# Nanobody substitutions against a phage regulatory protein

The target was a phage regulatory protein from Enterobacterales.

Target sequence: MTELITIKIPRETVTVKEFAAFEGMSVHTVYKWTADGRLDIAPKVINKDKKRPGGKTKILYAMYKAKQAAMSLGHSRFQIVISA

Starting nanobody, numbered sequentially: QVQLVESGGGLVQPGGSLRLSCAASGINFRIVLSGWYRQAPGKQRELVARSESDRRLEYADSVKGRFTISRDNDKSTVYLQMNSLKPEDTAVYYCNILVYIPSQKKYVYSWGQGTQVTVSS

Predicted structure:
């Protein structure tokens, strides 16, 4: 069976603080992951979200969730849909 | 939607080489993550090779130095070059890709149907 799993994510990008809250991590660890290149960050060009409160970094959250799902769901088919 | 067409499997003698291809077609998309998995009869599926970018490659220990994953973005095709093949490499090989579709603002993770690779003397 090739059922398609749909995963809805409310935002395409998030701040470091938001990522930490969503993923249950310390803010320090999230900053470390961005510095190590373990998280994809948004280009410094136009950002649809407001200015980064408390931090300048916007994390590509939808991409992170998609890569995480690809690594954990085995042989499943899935999609990530961004809904604001 | 994105469709995957796998090719390149077959029967080969030990020490031989094969190149697997996985051609993706469909609406405008960008490949984010690509990989090859294999499953031998009675075994669980295992990762063979995965590519996130040109510099972020992951290989199973059993294939390091013998297999190379690559892609051609102009042709939307993912490859697995398999050299120095051994009987233990006999399996069904599956490609998978994670794509981003800008027009639809979504990521889609898809699998091919699989292609048989048989290495026997």
């Amino acid at each position: 069976m090739t059922e398609l799993i749909t995963i809805k994510i409310p935002r395409e990008t998030v701040t470091v603080k938001e990522f930490a809250a969503f993923e249950g991590m310390s803010v320090h660890t999230v900053y470390k992951w961005t510095a190590d290149g373990r998280l994809d960050i948004a280009p410094k060009v136009i950002n649809k979200d407001k200015k980064r409160p408390g931090g300048k970094t916007k994390i590509l959250y939808a991409m992170y969730k998609a890569k995480q799902a690809a690594m954990s769901l085995g042989h499943s088919r899935f999609q990530i849909v961004i809904s604001a | 939607q994105v469709q995957l067409v796998e090719s390149g499997g077959g029967l080969v003698q030990p020490g031989g080489s094969l190149r697997l291809s996985c051609a993706a077609s469909g609406i405008n998309f960008r490949i984010v993550l690509s990989g090859w998995y294999r499953q031998a009869p009675g075994k669980q599926r295992e990762l063979v090779a995965r590519s996130e970018s040109d510099r972020r490659l992951e290989y199973a220990d059993s294939v390091k130095g013998r297999f190379t994953i690559s892609r051609d973005n102009d042709k939307s095709t993912v490859y697995l070059q398999m050299n120095s093949l051994k009987p233990e490499d006999t399996a069904v090989y599956y490609c998978n890709i994670l794509v981003y579709i800008p027009s639809q603002k979504k990521y889609v993770y898809s699998w091919g149907q699989g292609t048989q690779v048989t290495v026997s003397s």

Every structure and effect described here was computationally predicted rather than measured.

## E to D at position 52, Y to R at 100, Y to D at 107

With these nanobody substitutions, recognition of the target was predicted to deteriorate. The mutant could not be placed reliably. E52 in CDR2 had formed a salt bridge with target K67, while Y100 in CDR3 had only grazed target E12. Y107 had covered target A62, M63, A66 and I80, a nonpolar patch probably unsuited to aspartate. The starting design remained the template.

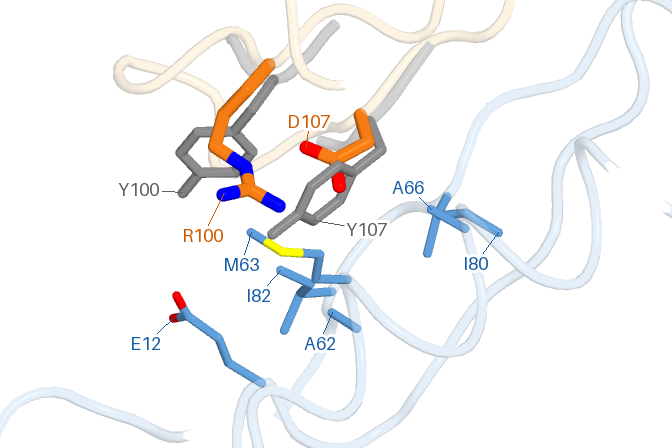
Y to D at 107 and Y to R at 100, overlaid on the earlier pose near target E12, M63 and I80, with old side chains gray, new ones orange and target residues blue. Only one of the repeated predictions is pictured each time, with dashes for its possible hydrogen bonds; the discussion ignores those that don't recur across predictions.

## E to L at position 52, Y to N at 100

This mutant was predicted to bind better and became the template. L52 gave up the salt bridge but lay against target M71 and made a backbone hydrogen bond to target K67. It also removed a negative charge near target D40, which may have helped. N100 made no lasting contact, though its contribution was not tested separately.

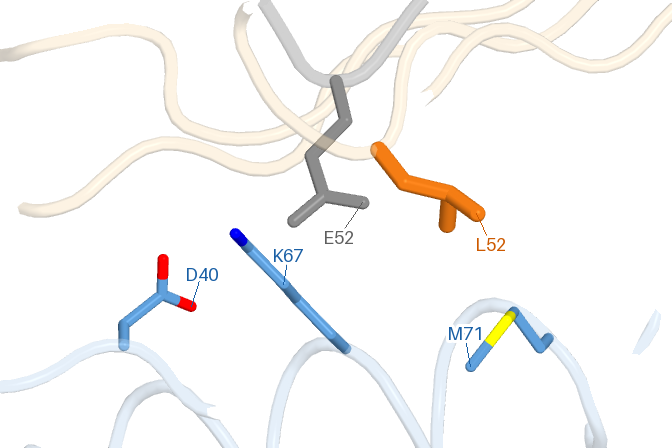
E to L at 52, with target D40, K67 and M71.

## K to Y at position 106, Y to L at 109

Incorporating this CDR3 pair sharply reduced predicted affinity and left no dependable pose. K106 had hydrogen-bonded to target Q79 and touched V81 on the same strand. Y109 had rested on target A70 and F78, pairing backbones with the latter. Those contacts did not reveal which change mattered.

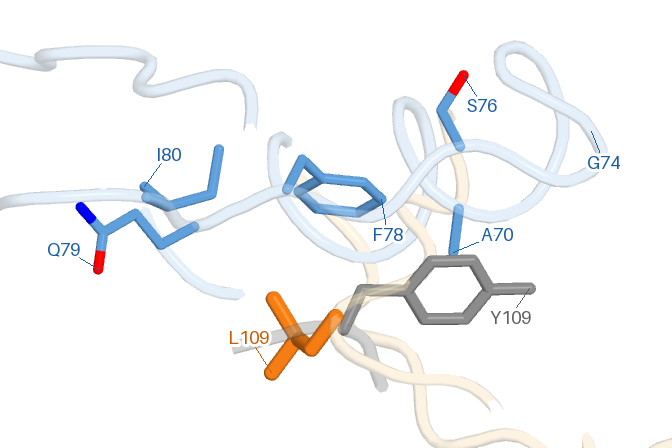
Y to L at 109, overlaid on the earlier pose near target A70 and F78.

## R to F at position 56, K to Y at 106

Grafting these onto the template greatly improved its predicted grip, and both were carried forward. R56 had only brushed target R38, a like charge, whereas F56 spread across target D36, G37 and R38. A flat, neutral ring plausibly suited that turn better. Y106 traded the hydrogen bond for packing against target Q79 and V81, so it was not inherently disruptive.

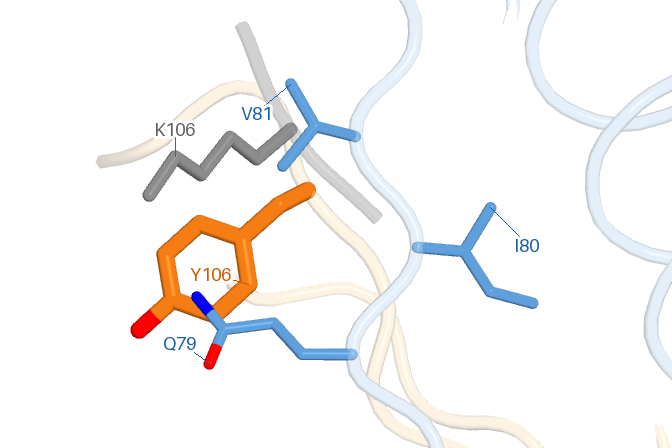
K to Y at 106, with target Q79, I80 and V81.

## L to N at position 52, Y to R at 107

With this pair, recognition was expected to deteriorate badly, and no convincing complex emerged. L52 had touched target R38 and M71, and Y107 had covered target M63, A66 and I82. Polar replacements probably fitted these largely greasy surfaces poorly.

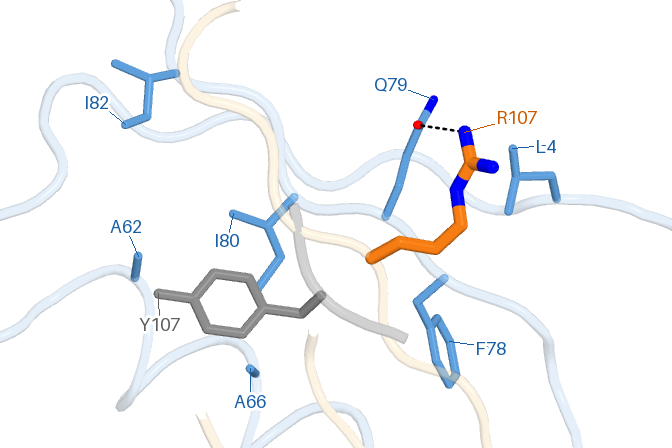
Y to R at 107, with target A62, A66, I80 and I82.

## F to R at position 56, Y to K at 106, Y to N at 109

For this mutant, the modelled interface bound worse. R56 lost the turn that phenylalanine had covered, while K106 regained its hydrogen bond to target Q79. N109 hydrogen-bonded to the backbone of target S76 and F78 but left A70 on the target helix. The new polar contacts apparently did not repay the lost packing.

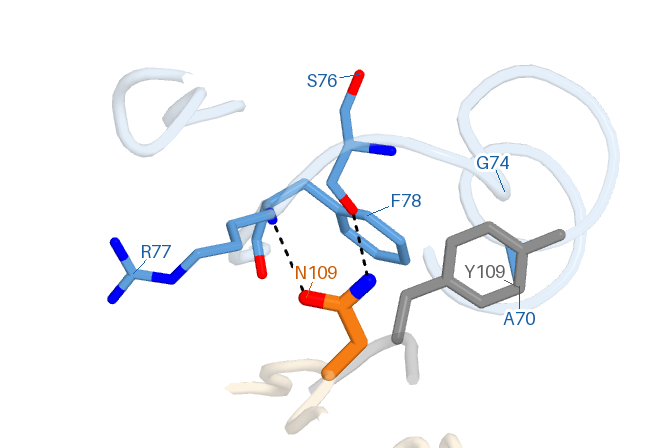
Y to N at 109, with target A70, S76, R77 and F78.

## Y to K at position 106, Y to F at 107, Y to L at 109

Incorporating all three boosted predicted affinity, giving a new template. F107 kept tyrosine's contacts with target M63, A66 and I82 and its backbone pairing with target I80, suggesting the hydroxyl was dispensable. L109 lost a hydrogen bond to target A70 but reached target L73 while still holding A70 and F78, a hydrophobic group suited to leucine. K106 only skimmed target I80. L109 had earlier fared badly alongside Y106, so its effect seemed to depend on context.

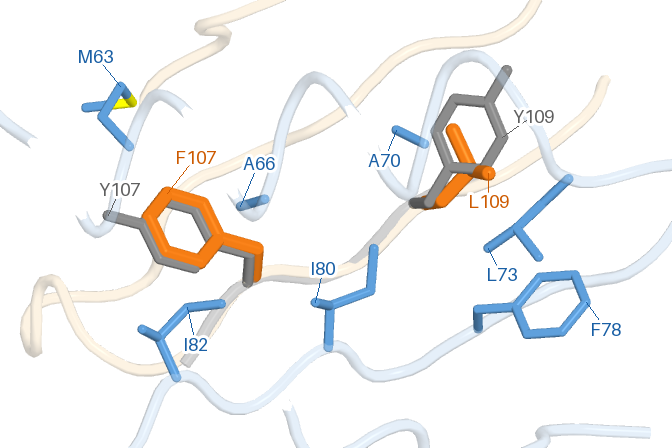
Y to F at 107 and Y to L at 109, with target M63, A66, A70, L73 and F78.

## L to W at position 52, L to M at 109

Grafting these onto the template greatly loosened its predicted grip. The nanobody shifted, with W52 touching target K67 but no longer M71. M109 kept target F78 but lost A70 and L73. Both replacements were hydrophobic, so shape probably mattered too.

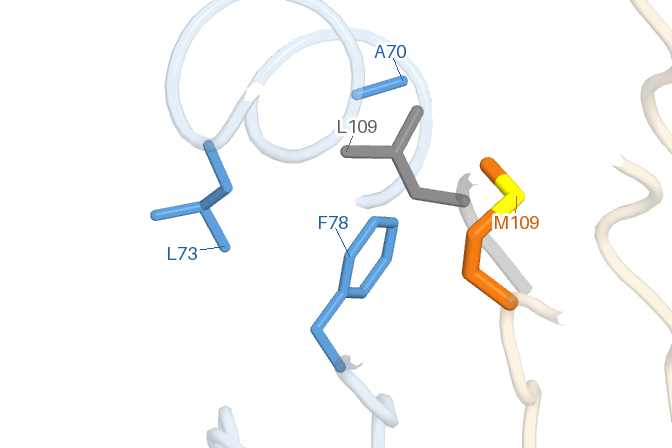
L to M at 109, with target A70, L73 and F78.

## R to Q at position 30, L to V at 33

With these CDR1 substitutions, recognition was predicted to fall steeply. Local contacts did not explain it: position 30 still grazed target M63, and position 33 still met target K67. Elsewhere, nanobody V32, S53 and R55 lost hydrogen bonds to target K67, G37 and A35 respectively, hinting at disturbed loops.

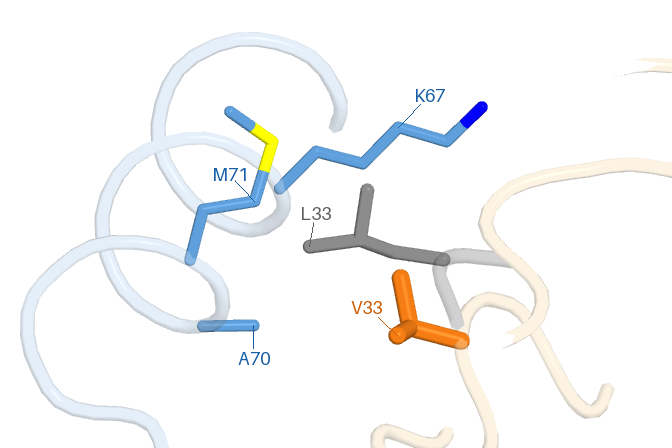
L to V at 33, with target K67, A70 and M71.

## Q to R at position 104, S to W at 110

This mutant was expected to bind far worse. Neither new side chain held the target, and the old ones had done little beyond S110 brushing target R77. The cost may have been indirect, as nanobody K105 lost its salt bridge to target E12 and L109 lost target L73.

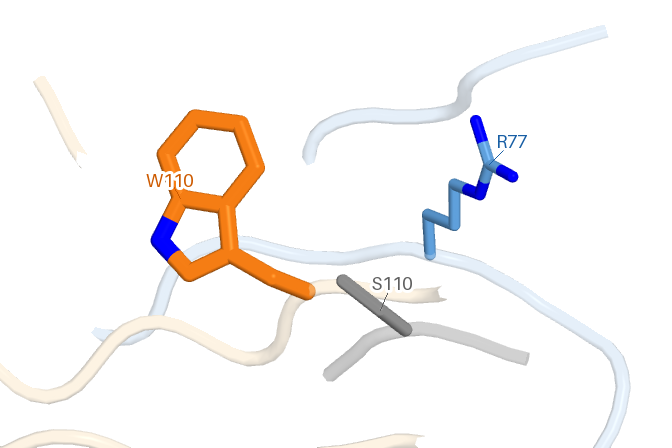
S to W at 110, with target R77.

## F to Y at position 107, V to F at 108, L to V at 109

Incorporating these reduced predicted affinity severely. CDR3 slipped along the target strand: position 107 paired with target F78 instead of I80, and 109 with target S76 instead of F78. F108 still touched target R77. Since earlier templates had tolerated Y107, its altered neighbors were the likelier cause.

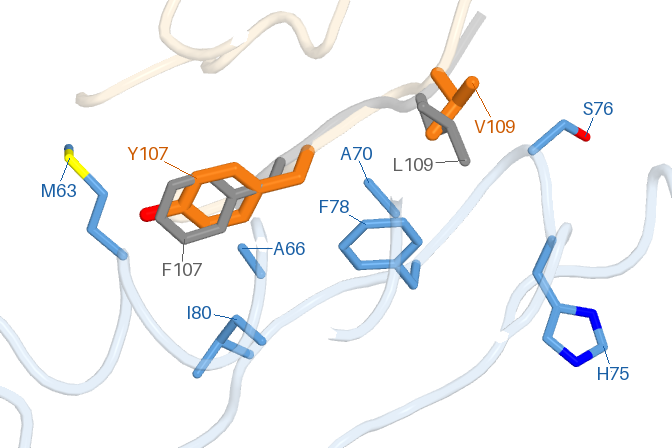
F to Y at 107 and L to V at 109, with target A66, S76, F78 and I80.

## L to P at position 52, L to V at 98

Grafting this pair onto the template weakened its modelled grip drastically, leaving its placement uncertain. L52 had held target K67 and M71, and proline, lacking a backbone NH, may have distorted CDR2. Valine may have been too short to replace L98 against target A66, K67 and A70.

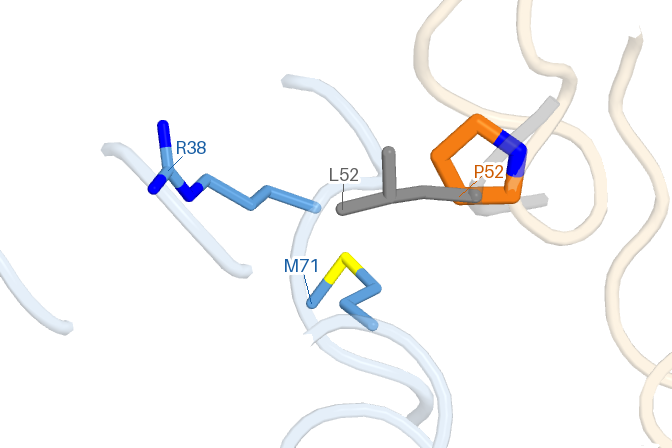
L to P at 52, overlaid on the earlier pose near target R38 and M71.

## L to Y at position 52, F to K at 56

With these substitutions, recognition was predicted to deteriorate greatly, and no reliable pose was found. Tyrosine may have crowded leucine's place beside target M71. Lysine replaced the ring covering the target turn with a charge that target R38 could repel.

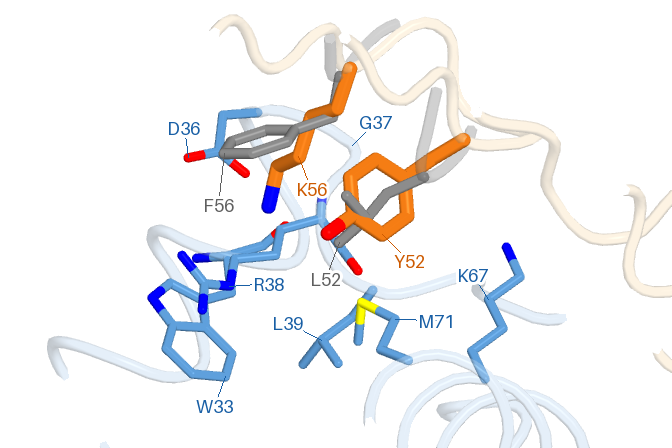
L to Y at 52 and F to K at 56, overlaid on the earlier pose near target G37, R38 and M71.

## L to I at position 52, F to H at 56

For this mutant, computed binding was much worse. I52 preserved leucine's contacts with target K67 and M71, but H56 only grazed target R38 and left D36 and G37. That pointed toward the smaller, more polar ring, without clearing isoleucine.

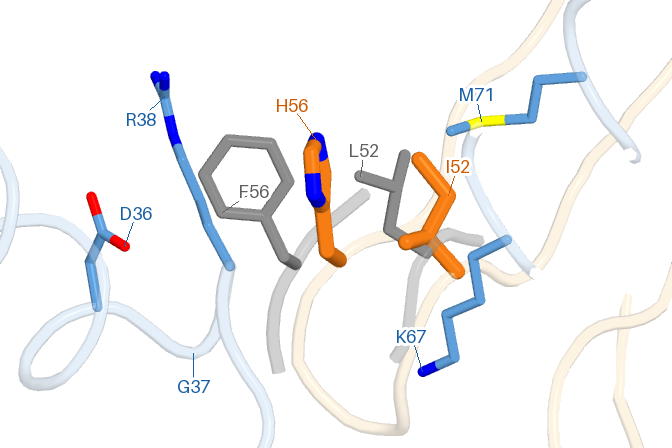
L to I at 52 and F to H at 56, with target D36, G37, R38 and M71.

## L to E at position 33, S to R at 53

Incorporating these cut predicted affinity sharply. E33 gained a salt bridge with target K67, but R53 lost serine's hydrogen bond to the backbone of target G37. The pose moved, and nanobody L52 left target K67 and M71. Arginine may have been too bulky beside the turn.

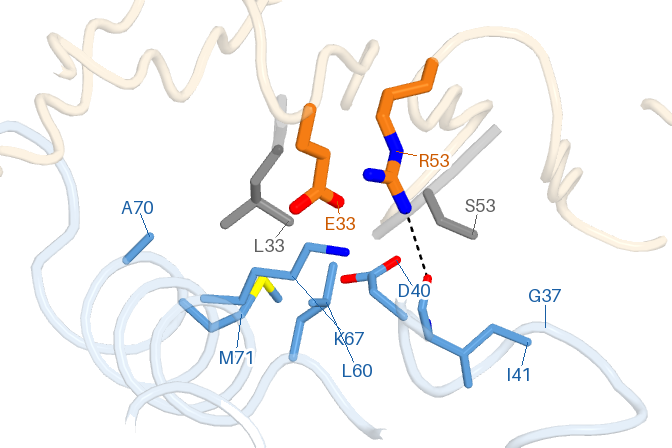
L to E at 33 and S to R at 53, with target G37, D40 and K67.

## L to F at position 52, F to L at 56, L to T at 109

Grafting these onto the template loosened its predicted grip considerably. In a shifted pose, F52 touched target K67 rather than M71, and L56 left the turn. T109 added a hydrogen bond to target F78 but lost A70 and L73, probably being too short and polar to span them.

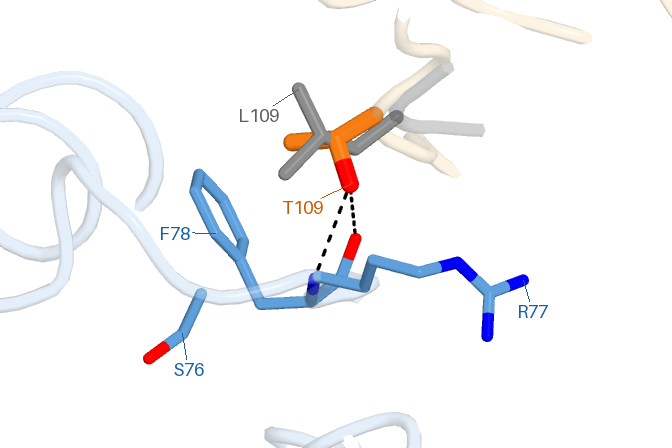
L to T at 109, with the old binder overlaid on the new pose near target S76, R77 and F78.

## L to F at position 98, F to W at 107, S to R at 110

With these substitutions, recognition was expected to suffer heavily, and the complex could not be modelled with confidence. L98 and F107 had both lain against the target helix around A66, where larger rings may not have fitted. R110 also risked repulsion from target R77.

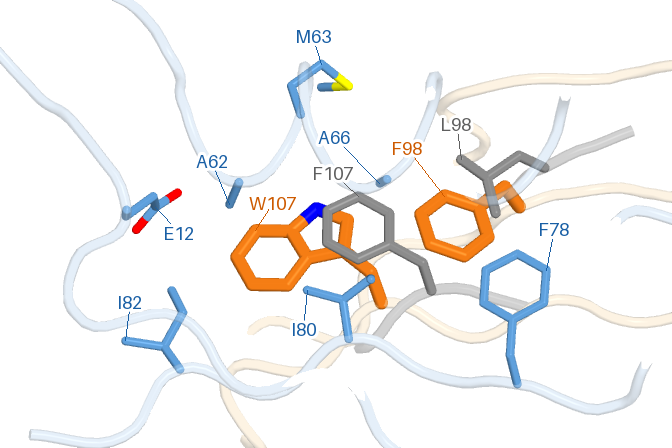
F to W at 107 and L to F at 98, with target M63, A66, F78 and I80.

## What this target wants from a binder

The best design carried L52, F56, N100, F107 and L109, with position 106 back to lysine. It had a confidently modelled interface and was predicted to bind far better than the start.

Final nanobody: QVQLVESGGGLVQPGGSLRLSCAASGINFRIVLSGWYRQAPGKQRELVARSLSDRFLEYADSVKGRFTISRDNDKSTVYLQMNSLKPEDTAVYYCNILVNIPSQKKFVLSWGQGTQVTVSS

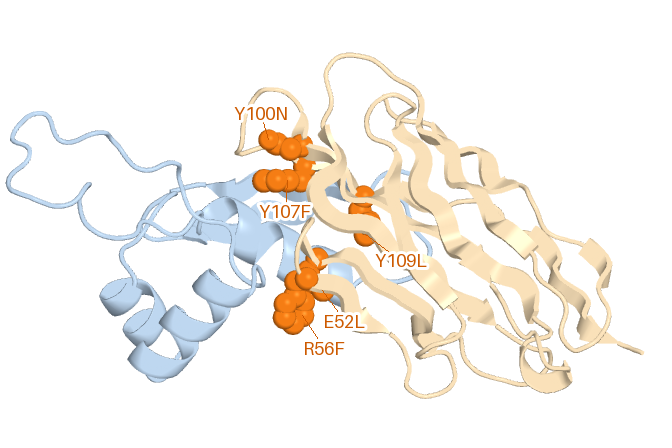
The final complex, with the target pale blue, the binder pale orange and side chains differing from the start as orange spheres.

Substitutions always came in groups, so individual preferences remain inferences. The predictions favored a CDR3 that paired backbones with target F78 and I80 while laying nonpolar side chains against the neighboring helix. That meant leucine at 98, phenylalanine or tyrosine at 107, and leucine at 109 to reach target A70, L73 and F78.

In CDR2, they favored leucine at 52 against target M71, a small hydrogen-bonding serine at 53, and phenylalanine at 56 across target D36 to R38. Nanobody V32 and L33 supported the helix contact at target K67, while framework R45 and W111 held target H75.

The predictions disfavored mutants with charge at 107, positive charge at 56, aromatic bulk or proline at 52, or short side chains at 109. Added salt bridges and hydrogen bonds did not rescue mutants that had lost their close nonpolar fit.